# Side chains at the interface of a minibinder and an L,D-TPase domain

The target was an L,D-TPase catalytic domain-containing protein from Alphaproteobacteria: MRRTPPARLKTLRVLSRPADRARGWLIAGPLRIACALGPAGILRDKREGDGGTPAGRFEILWAYYRPERKRPVAGGVRHLPMARDQAWCEDPASGRYNRPIRLRAVGRPDANFVDRMWRDDALYDLTFVLDYNYRRRCKGRGSAIFFHLARPGLTPTAGCVAIAAADMRRLAPRLARGAHMWIG

The starting design was a 71-residue minibinder: DPVDFALEIARQRPEYFADPEDREAFIRLLRALEGDPARARYYAKQFFRLGLSDPAGRREFGRMVRRALRQ

A model of the two together, with the target as the first chain:
Amino acid sequence: MRRTPPARLKTLRVLSRPADRARGWLIAGPLRIACALGPAGILRDKREGDGGTPAGRFEILWAYYRPERKRPVAGGVRHLPMARDQAWCEDPASGRYNRPIRLRAVGRPDANFVDRMWRDDALYDLTFVLDYNYRRRCKGRGSAIFFHLARPGLTPTAGCVAIAAADMRRLAPRLARGAHMWIG
Amino acid sequence: DPVDFALEIARQRPEYFADPEDREAFIRLLRALEGDPARARYYAKQFFRLGLSDPAGRREFGRMVRRALRQ
Repeated sequence: MRRTPPARLKTLRVLSRPADRARGWLIAGPLRIACALGPAGILRDKREGDGGTPAGRFEILWAYYRPERKRPVAGGVRHLPMARDQAWCEDPASGRYNRPIRLRAVGRPDANFVDRMWRDDALYDLTFVLDYNYRRRCKGRGSAIFFHLARPGLTPTAGCVAIAAADMRRLAPRLARGAHMWIG
Repeated sequence: DPVDFALEIARQRPEYFADPEDREAFIRLLRALEGDPARARYYAKQFFRLGLSDPAGRREFGRMVRRALRQ
């Protein structure tokens, strides 16, 4: 009797719940995982600041992890150690819109238009970057859409997809190179 | 409209603010930014990111709003 190694997962499917649009189900092969979404739910025509999680098919580009918290980083998706000054540019007027930035490198960062990723909480301890509005940017259509850890009680995100840490520990090592998320 | 949605949540869910003065300040800020929709949307996004989180996030958001109103 031979065991087959667990299959790597190429596709995550995210569906909203009819009775609570800020919560959903993330389907990962045989796993059905509760997830948190933006308070506006899944939107086809997302814009910056609208509280929506974008509908569509998005590649998982890479992940950041907090190296001092000893997160497992096995799996097919590239993992990069998060720096203490890691941020994401959300300024639609910037040439760096919807791109990672390092706060010490930009000189005079506008604190009003960045997501500072080195948080005191655990939300970004492991954070997958989705390619929403990333490769070909439409300014103002939304930025900083991640797949990360959920708050207690699965309270809403600002538009990211979030799952509990225990679920992420089970899922993340199984993600294949080139994995993607179908939202909606 | 994303700003209108943030205002609706702010009106209906006062528990997302550290205190009532922060809620009123946020409503005033978004109305004062009617002529600057990009900035108004930025603060709506910060409300969703910080205000809908834990109590520390709510306090951080309140400080951010009060600082913005001084400008």

The site consisted mostly of target loops. It offered nonpolar surface at P39, A40, F113, P156 and A158, and acidic side chains at E48, E90 and D115. The binder faced it mainly with helix 3, through Y42, K45, F48, R49, L52 and S53, while helix 1 contributed P2 and F5.

All structures and outcomes here come from computation, and none from measurement.

## 1. Positions 44 and 49

Changing A to N at position 44 and R to I at position 49 was predicted to be severely damaging. Binder A44 had only grazed target G49, but binder R49 had formed salt bridges with target E90 and D115. Isoleucine cannot pair with these acids, a plausible cause, although the substitutions were not separated and the variant could not be placed reliably. The starting design remained the current lead.

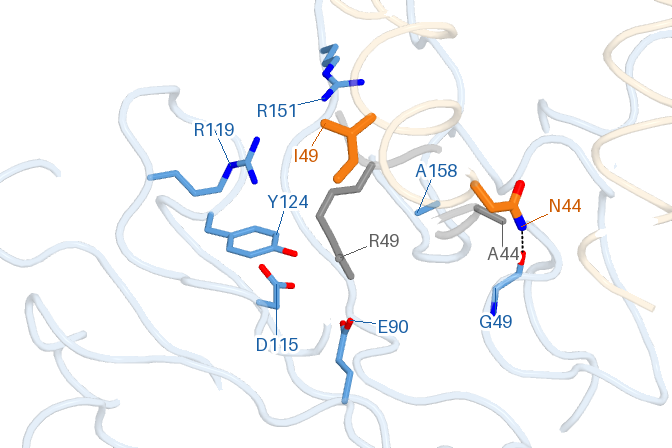
R to I at 49 and A to N at 44, with old side chains gray, new ones orange and target residues, including G49, E90 and D115, blue. In every panel, a dashed line is a polar contact in that particular model; the discussion ignores those that don't recur across predictions.

## 2. Positions 44, 45 and 49

This variant combined A to Q at position 44, K to H at position 45 and R to K at position 49, and was predicted to be damaging. Binder K45 had bridged target E48 and E90 and hydrogen-bonded to target S143. Histidine is shorter and mostly neutral, while lysine at 49 keeps the charge but lacks arginine's broad hydrogen-bonding group. Either might have mattered, but no dependable complex emerged, and the variant was dropped.

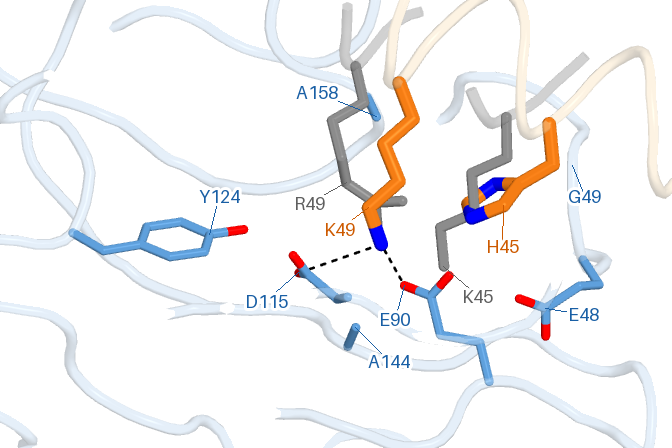
R to K at 49 and K to H at 45, near target E48, E90 and D115.

## 3. Positions 45, 48 and 49

Together, K to I at position 45, F to W at position 48 and R to I at position 49 were predicted to be highly damaging. Both basic side chains that had paired with the target's acids were gone, and a larger ring replaced binder F48, which had rested against target P39, D50, G51 and A158. With the binder's placement uncertain, lost charge and crowding were only candidate explanations. The current lead stood.

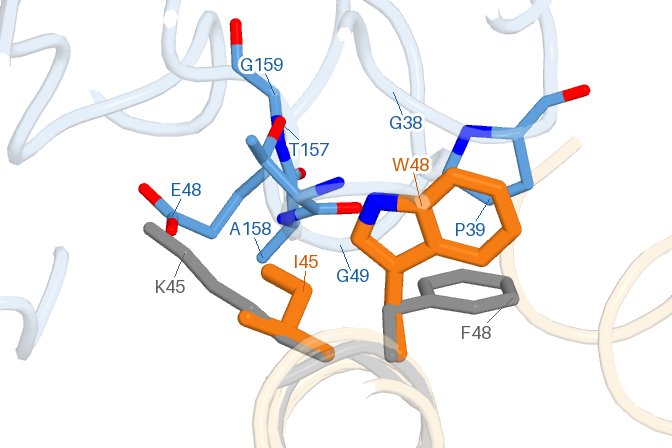
F to W at 48 and K to I at 45, laid onto the earlier design's pose beside target P39, E48 and A158.

## 4. Position 52

L to P at position 52 was predicted to be strongly advantageous. The leucine in helix 3 had lain against target P39 and P156, whereas the proline made a backbone hydrogen bond to target T155. Proline restricts the backbone and has no amide hydrogen, so it may have set this end of the helix in a shape that presented its carbonyl to the target loop. This variant became the current lead.

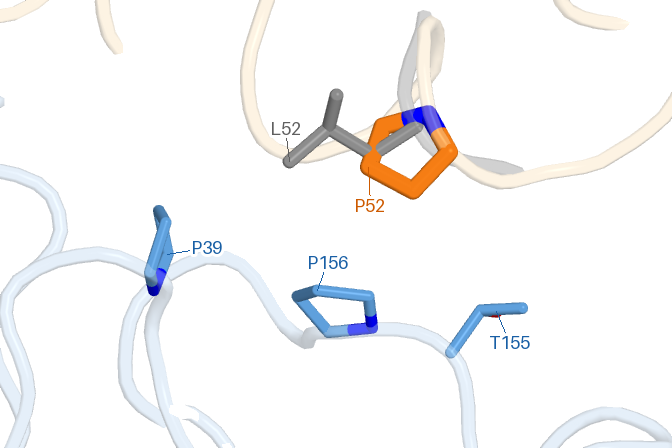
L to P at 52, with target P39, T155 and P156.

## 5. Positions 38 and 49

Pairing A to Y at position 38 with R to N at position 49 was predicted to be very damaging, and neither was kept. Binder A38, in helix 3, had only brushed target F113. Asparagine at 49 is short and neutral, a poor replacement for a side chain reaching target E90 and D115. The bulky tyrosine could also have contributed, and there was no trustworthy structure to distinguish these causes.

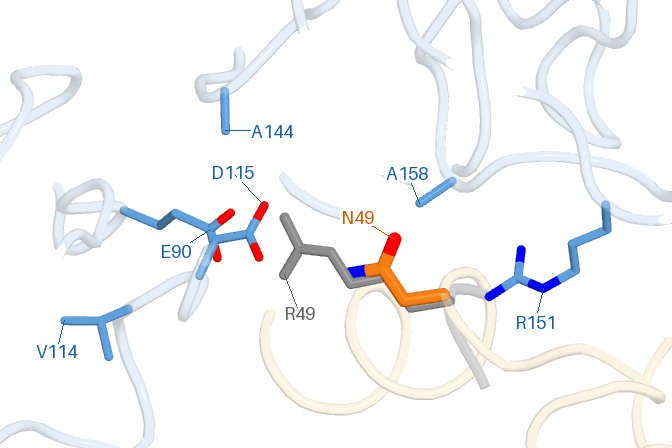
R to N at 49, with target E90, D115 and R151.

## 6. Position 49

On its own, R to A at position 49 was predicted to be severely damaging. Alanine removed the group that had bridged target E90 and D115, and the binder no longer took a well-defined position. This isolated the arginine's importance and suggested that its loss could account for much of the earlier damage. The current lead kept R49.

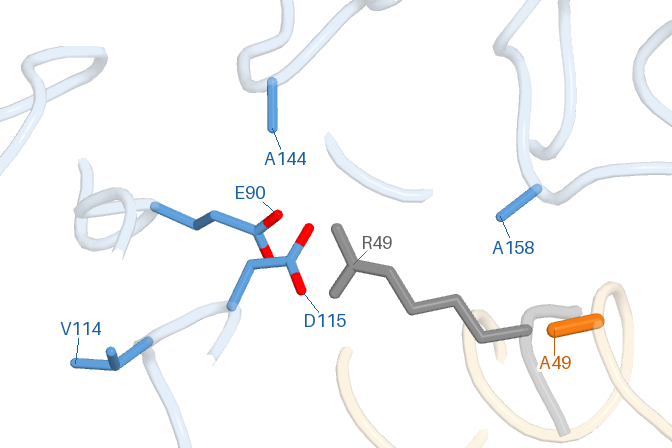
R to A at 49, with target E90, V114 and D115.

## 7. Position 48

The substitution of F to S at position 48 was predicted to be highly damaging. The ring had covered target P39, G51 and A158. Serine retained only A158 of these and added a backbone hydrogen bond to target R151. The binder shifted, and its K45 lost a hydrogen bond to target S143. New backbone bonds apparently could not replace a ring that seated the helix, and the variant was discarded.

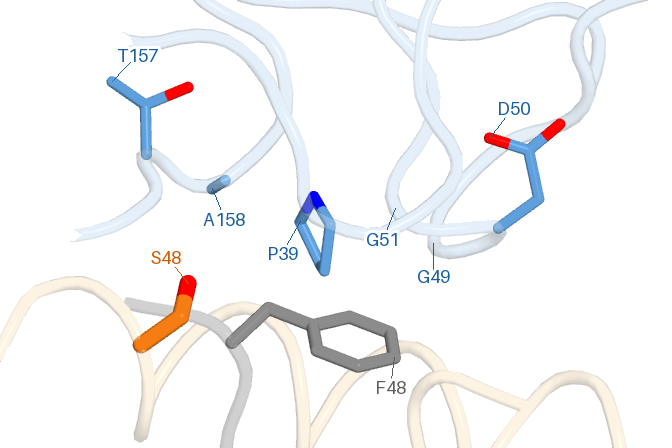
F to S at 48, with target P39, G51 and A158.

## 8. Positions 38 and 52

A variant with A to Y at position 38 and P to Q at position 52 was predicted to be strongly damaging. Binder Y38 met target P92, while binder Q52 traded the bond to target T155 for contact with target R151 and P156, including a hydrogen bond to the latter's backbone. Binder Y42, K45 and S53 lost packing against target N112, G49 and R151, respectively. Losing proline's rigidity may have mattered, but neither substitution was isolated, and neither was retained.

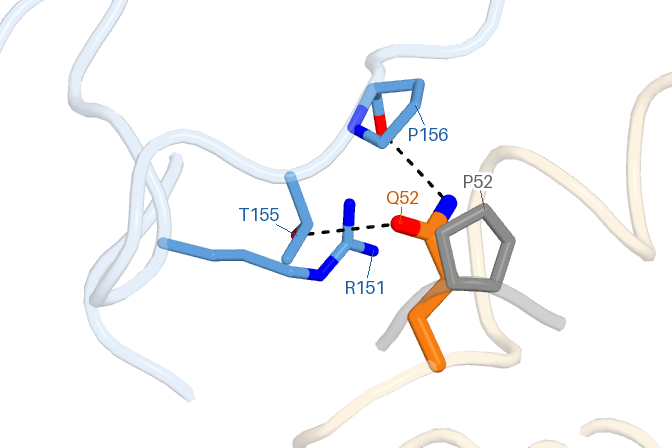
P to Q at 52, with target R151, T155 and P156.

## 9. Position 2

In helix 1, P to K at position 2 was predicted to be very damaging. Proline had sat against target G49 and D50. Lysine instead lay alongside target R47, bringing positive charges together. Repulsion and the lost compact fit were likely causes, and the current lead kept its proline.

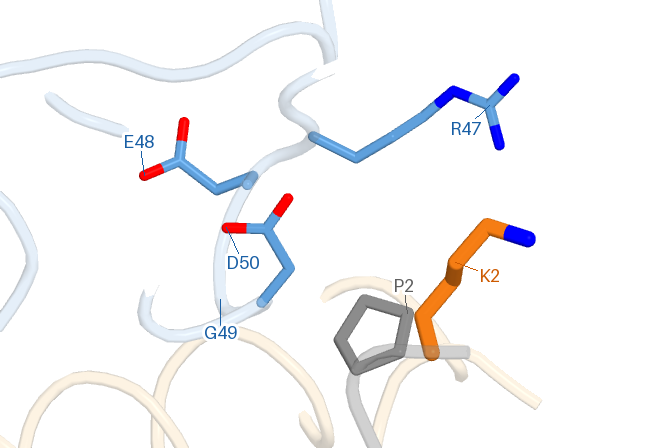
P to K at 2, with target R47, G49 and D50.

## 10. Position 41

R to K at position 41, in helix 3, was predicted to be damaging. The arginine had been close to the like charge of target R47, while lysine made only faint contact with target E48 and G49. These contacts did not explain the result. Arginine stayed.

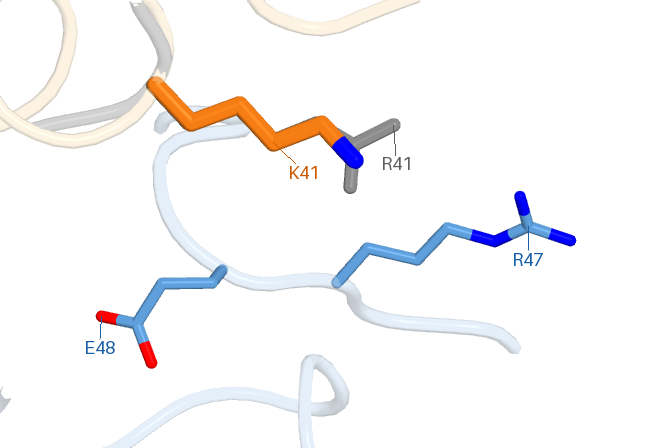
R to K at 41, with target R47 and E48.

## 11. Position 41 again

Changing R to I at position 41 was predicted to be severely damaging. Isoleucine removed the charge near target R47 but scarcely reached target E48 and G49. Despite some packing gained elsewhere, binder K45 lost its packing against target E90 and its bond to the backbone of target S143, and binder R39 left target F113. Since lysine also fell short, arginine's reach or shape may have supported the surrounding interface. The current lead was unchanged.

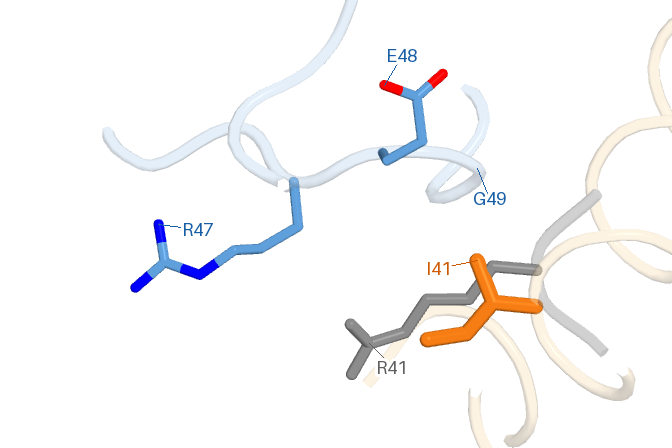
R to I at 41, with target R47, E48 and G49.

## 12. Positions 9 and 48

The combination of I to Y at position 9 and F to Y at position 48 was predicted to be advantageous. In helix 1, binder I9 had made no steady contact, whereas Y9 reached target P39. Binder Y48 preserved the ring's contacts with target P39, G51 and A158. Binder R41 gained contact with target E48, while binder P2 and K45 lost theirs with target G49. Fuller burial of target P39 may have helped, though the credit belonged to the pair. Both entered the current lead.

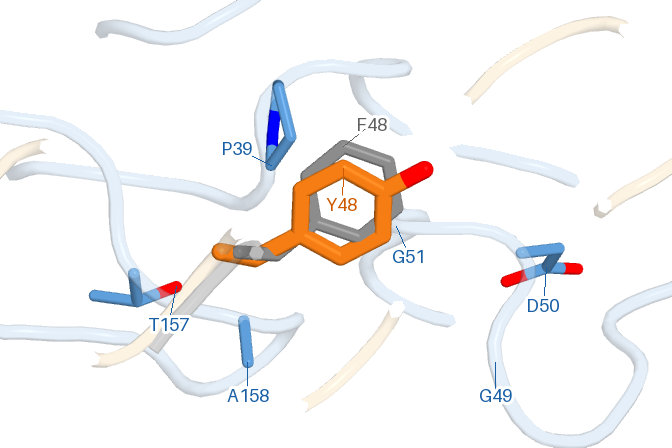
F to Y at 48, with target P39, G51 and A158.

## 13. Position 42

Y to F at position 42 was predicted to be tolerated, leaving the design about level with the current lead. Either ring lay against target N112 and F113, suggesting that the hydroxyl added little to this helix 3 contact. The current lead kept tyrosine.

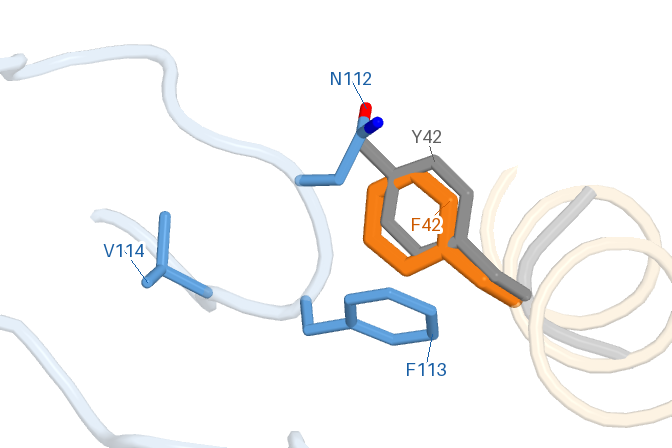
Y to F at 42, with target N112, F113 and V114.

## 14. Positions 9, 42 and 43

Jointly, Y to L at position 9, Y to F at position 42 and Y to I at position 43 were predicted to be advantageous. Binder L9 still touched target P39, so that contact needed no ring. Binder F42 lay against target F113 and V114 instead of N112 and F113, and position 43 had no steady contact before or after. Binder Y48 gained packing and a hydrogen bond to the backbone of target G49, which binder P2 also touched again.

Because the substitution at 42 had been neutral alone, the gain probably involved position 9, position 43 or the combination, perhaps through a subtle resettling of the helices. All three were carried into the current lead.

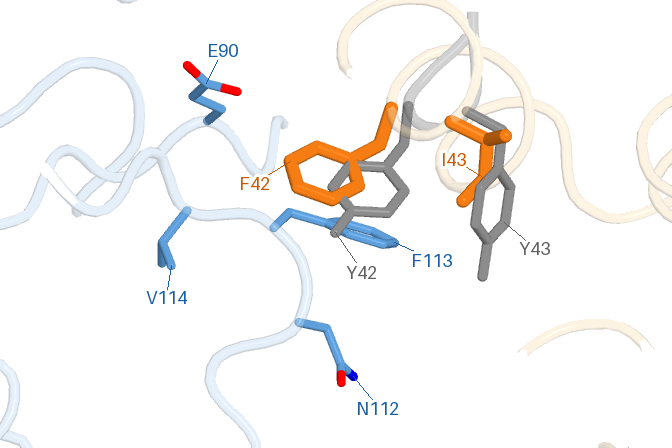
Y to F at 42 and Y to I at 43, with target N112, F113 and V114.

## 15. Positions 5, 48 and 53

Combining F to H at position 5, Y to I at position 48 and S to Y at position 53 was predicted to be highly damaging. Binder F5 had covered target P39 and A40, and binder Y48 had fitted among target P39, G49, D50, G51 and A158. Neither replacement held a steady contact. Binder Y53 extended serine's contact with target R151 to T155 and P156, but the binder shifted and its L9 left target P39. Uncovering that proline was a plausible cause, though no substitution could be singled out. The variant was dropped.

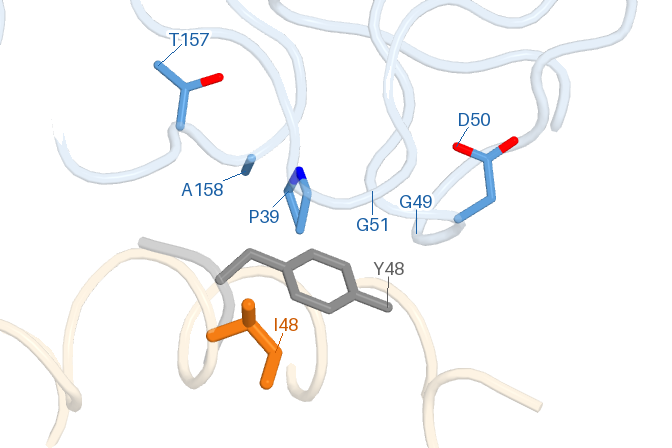
Y to I at 48, with target P39, G49 and A158.

## The resulting design

The best design was variant 14, predicted to be far better than the start: DPVDFALELARQRPEYFADPEDREAFIRLLRALEGDPARARFIAKQFYRLGPSDPAGRREFGRMVRRALRQ

It differed from the start by I to L at position 9, Y to F at 42, Y to I at 43, F to Y at 48 and L to P at 52.

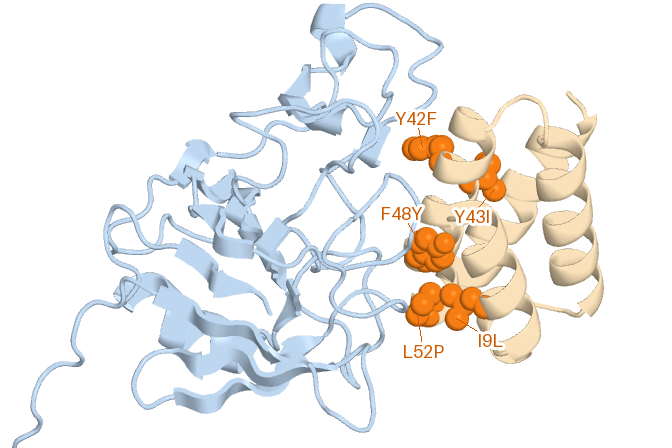
The final complex, with the target pale blue, the binder pale orange and side chains that differ from the start as orange spheres.

## What this target wants

The predictions favored long, positive side chains facing the target's acids: binder K45 against target E48 and E90, and binder R49 against target E90 and D115. The evidence was clearest for R49, since K45 was never changed alone. They also favored an aromatic ring at binder position 48 among target P39, G51 and A158, with nonpolar binder F5 and L9 helping to cover P39.

Around this center, the preferred binder residues were proline at 52 beside target T155, proline at 2 against target G49 and D50, arginine at 41, and phenylalanine or tyrosine at 42 against target F113. The predictions argued against removing the central charges, giving up the ring at 48, replacing R41 with lysine or isoleucine, or placing lysine at position 2 next to target R47.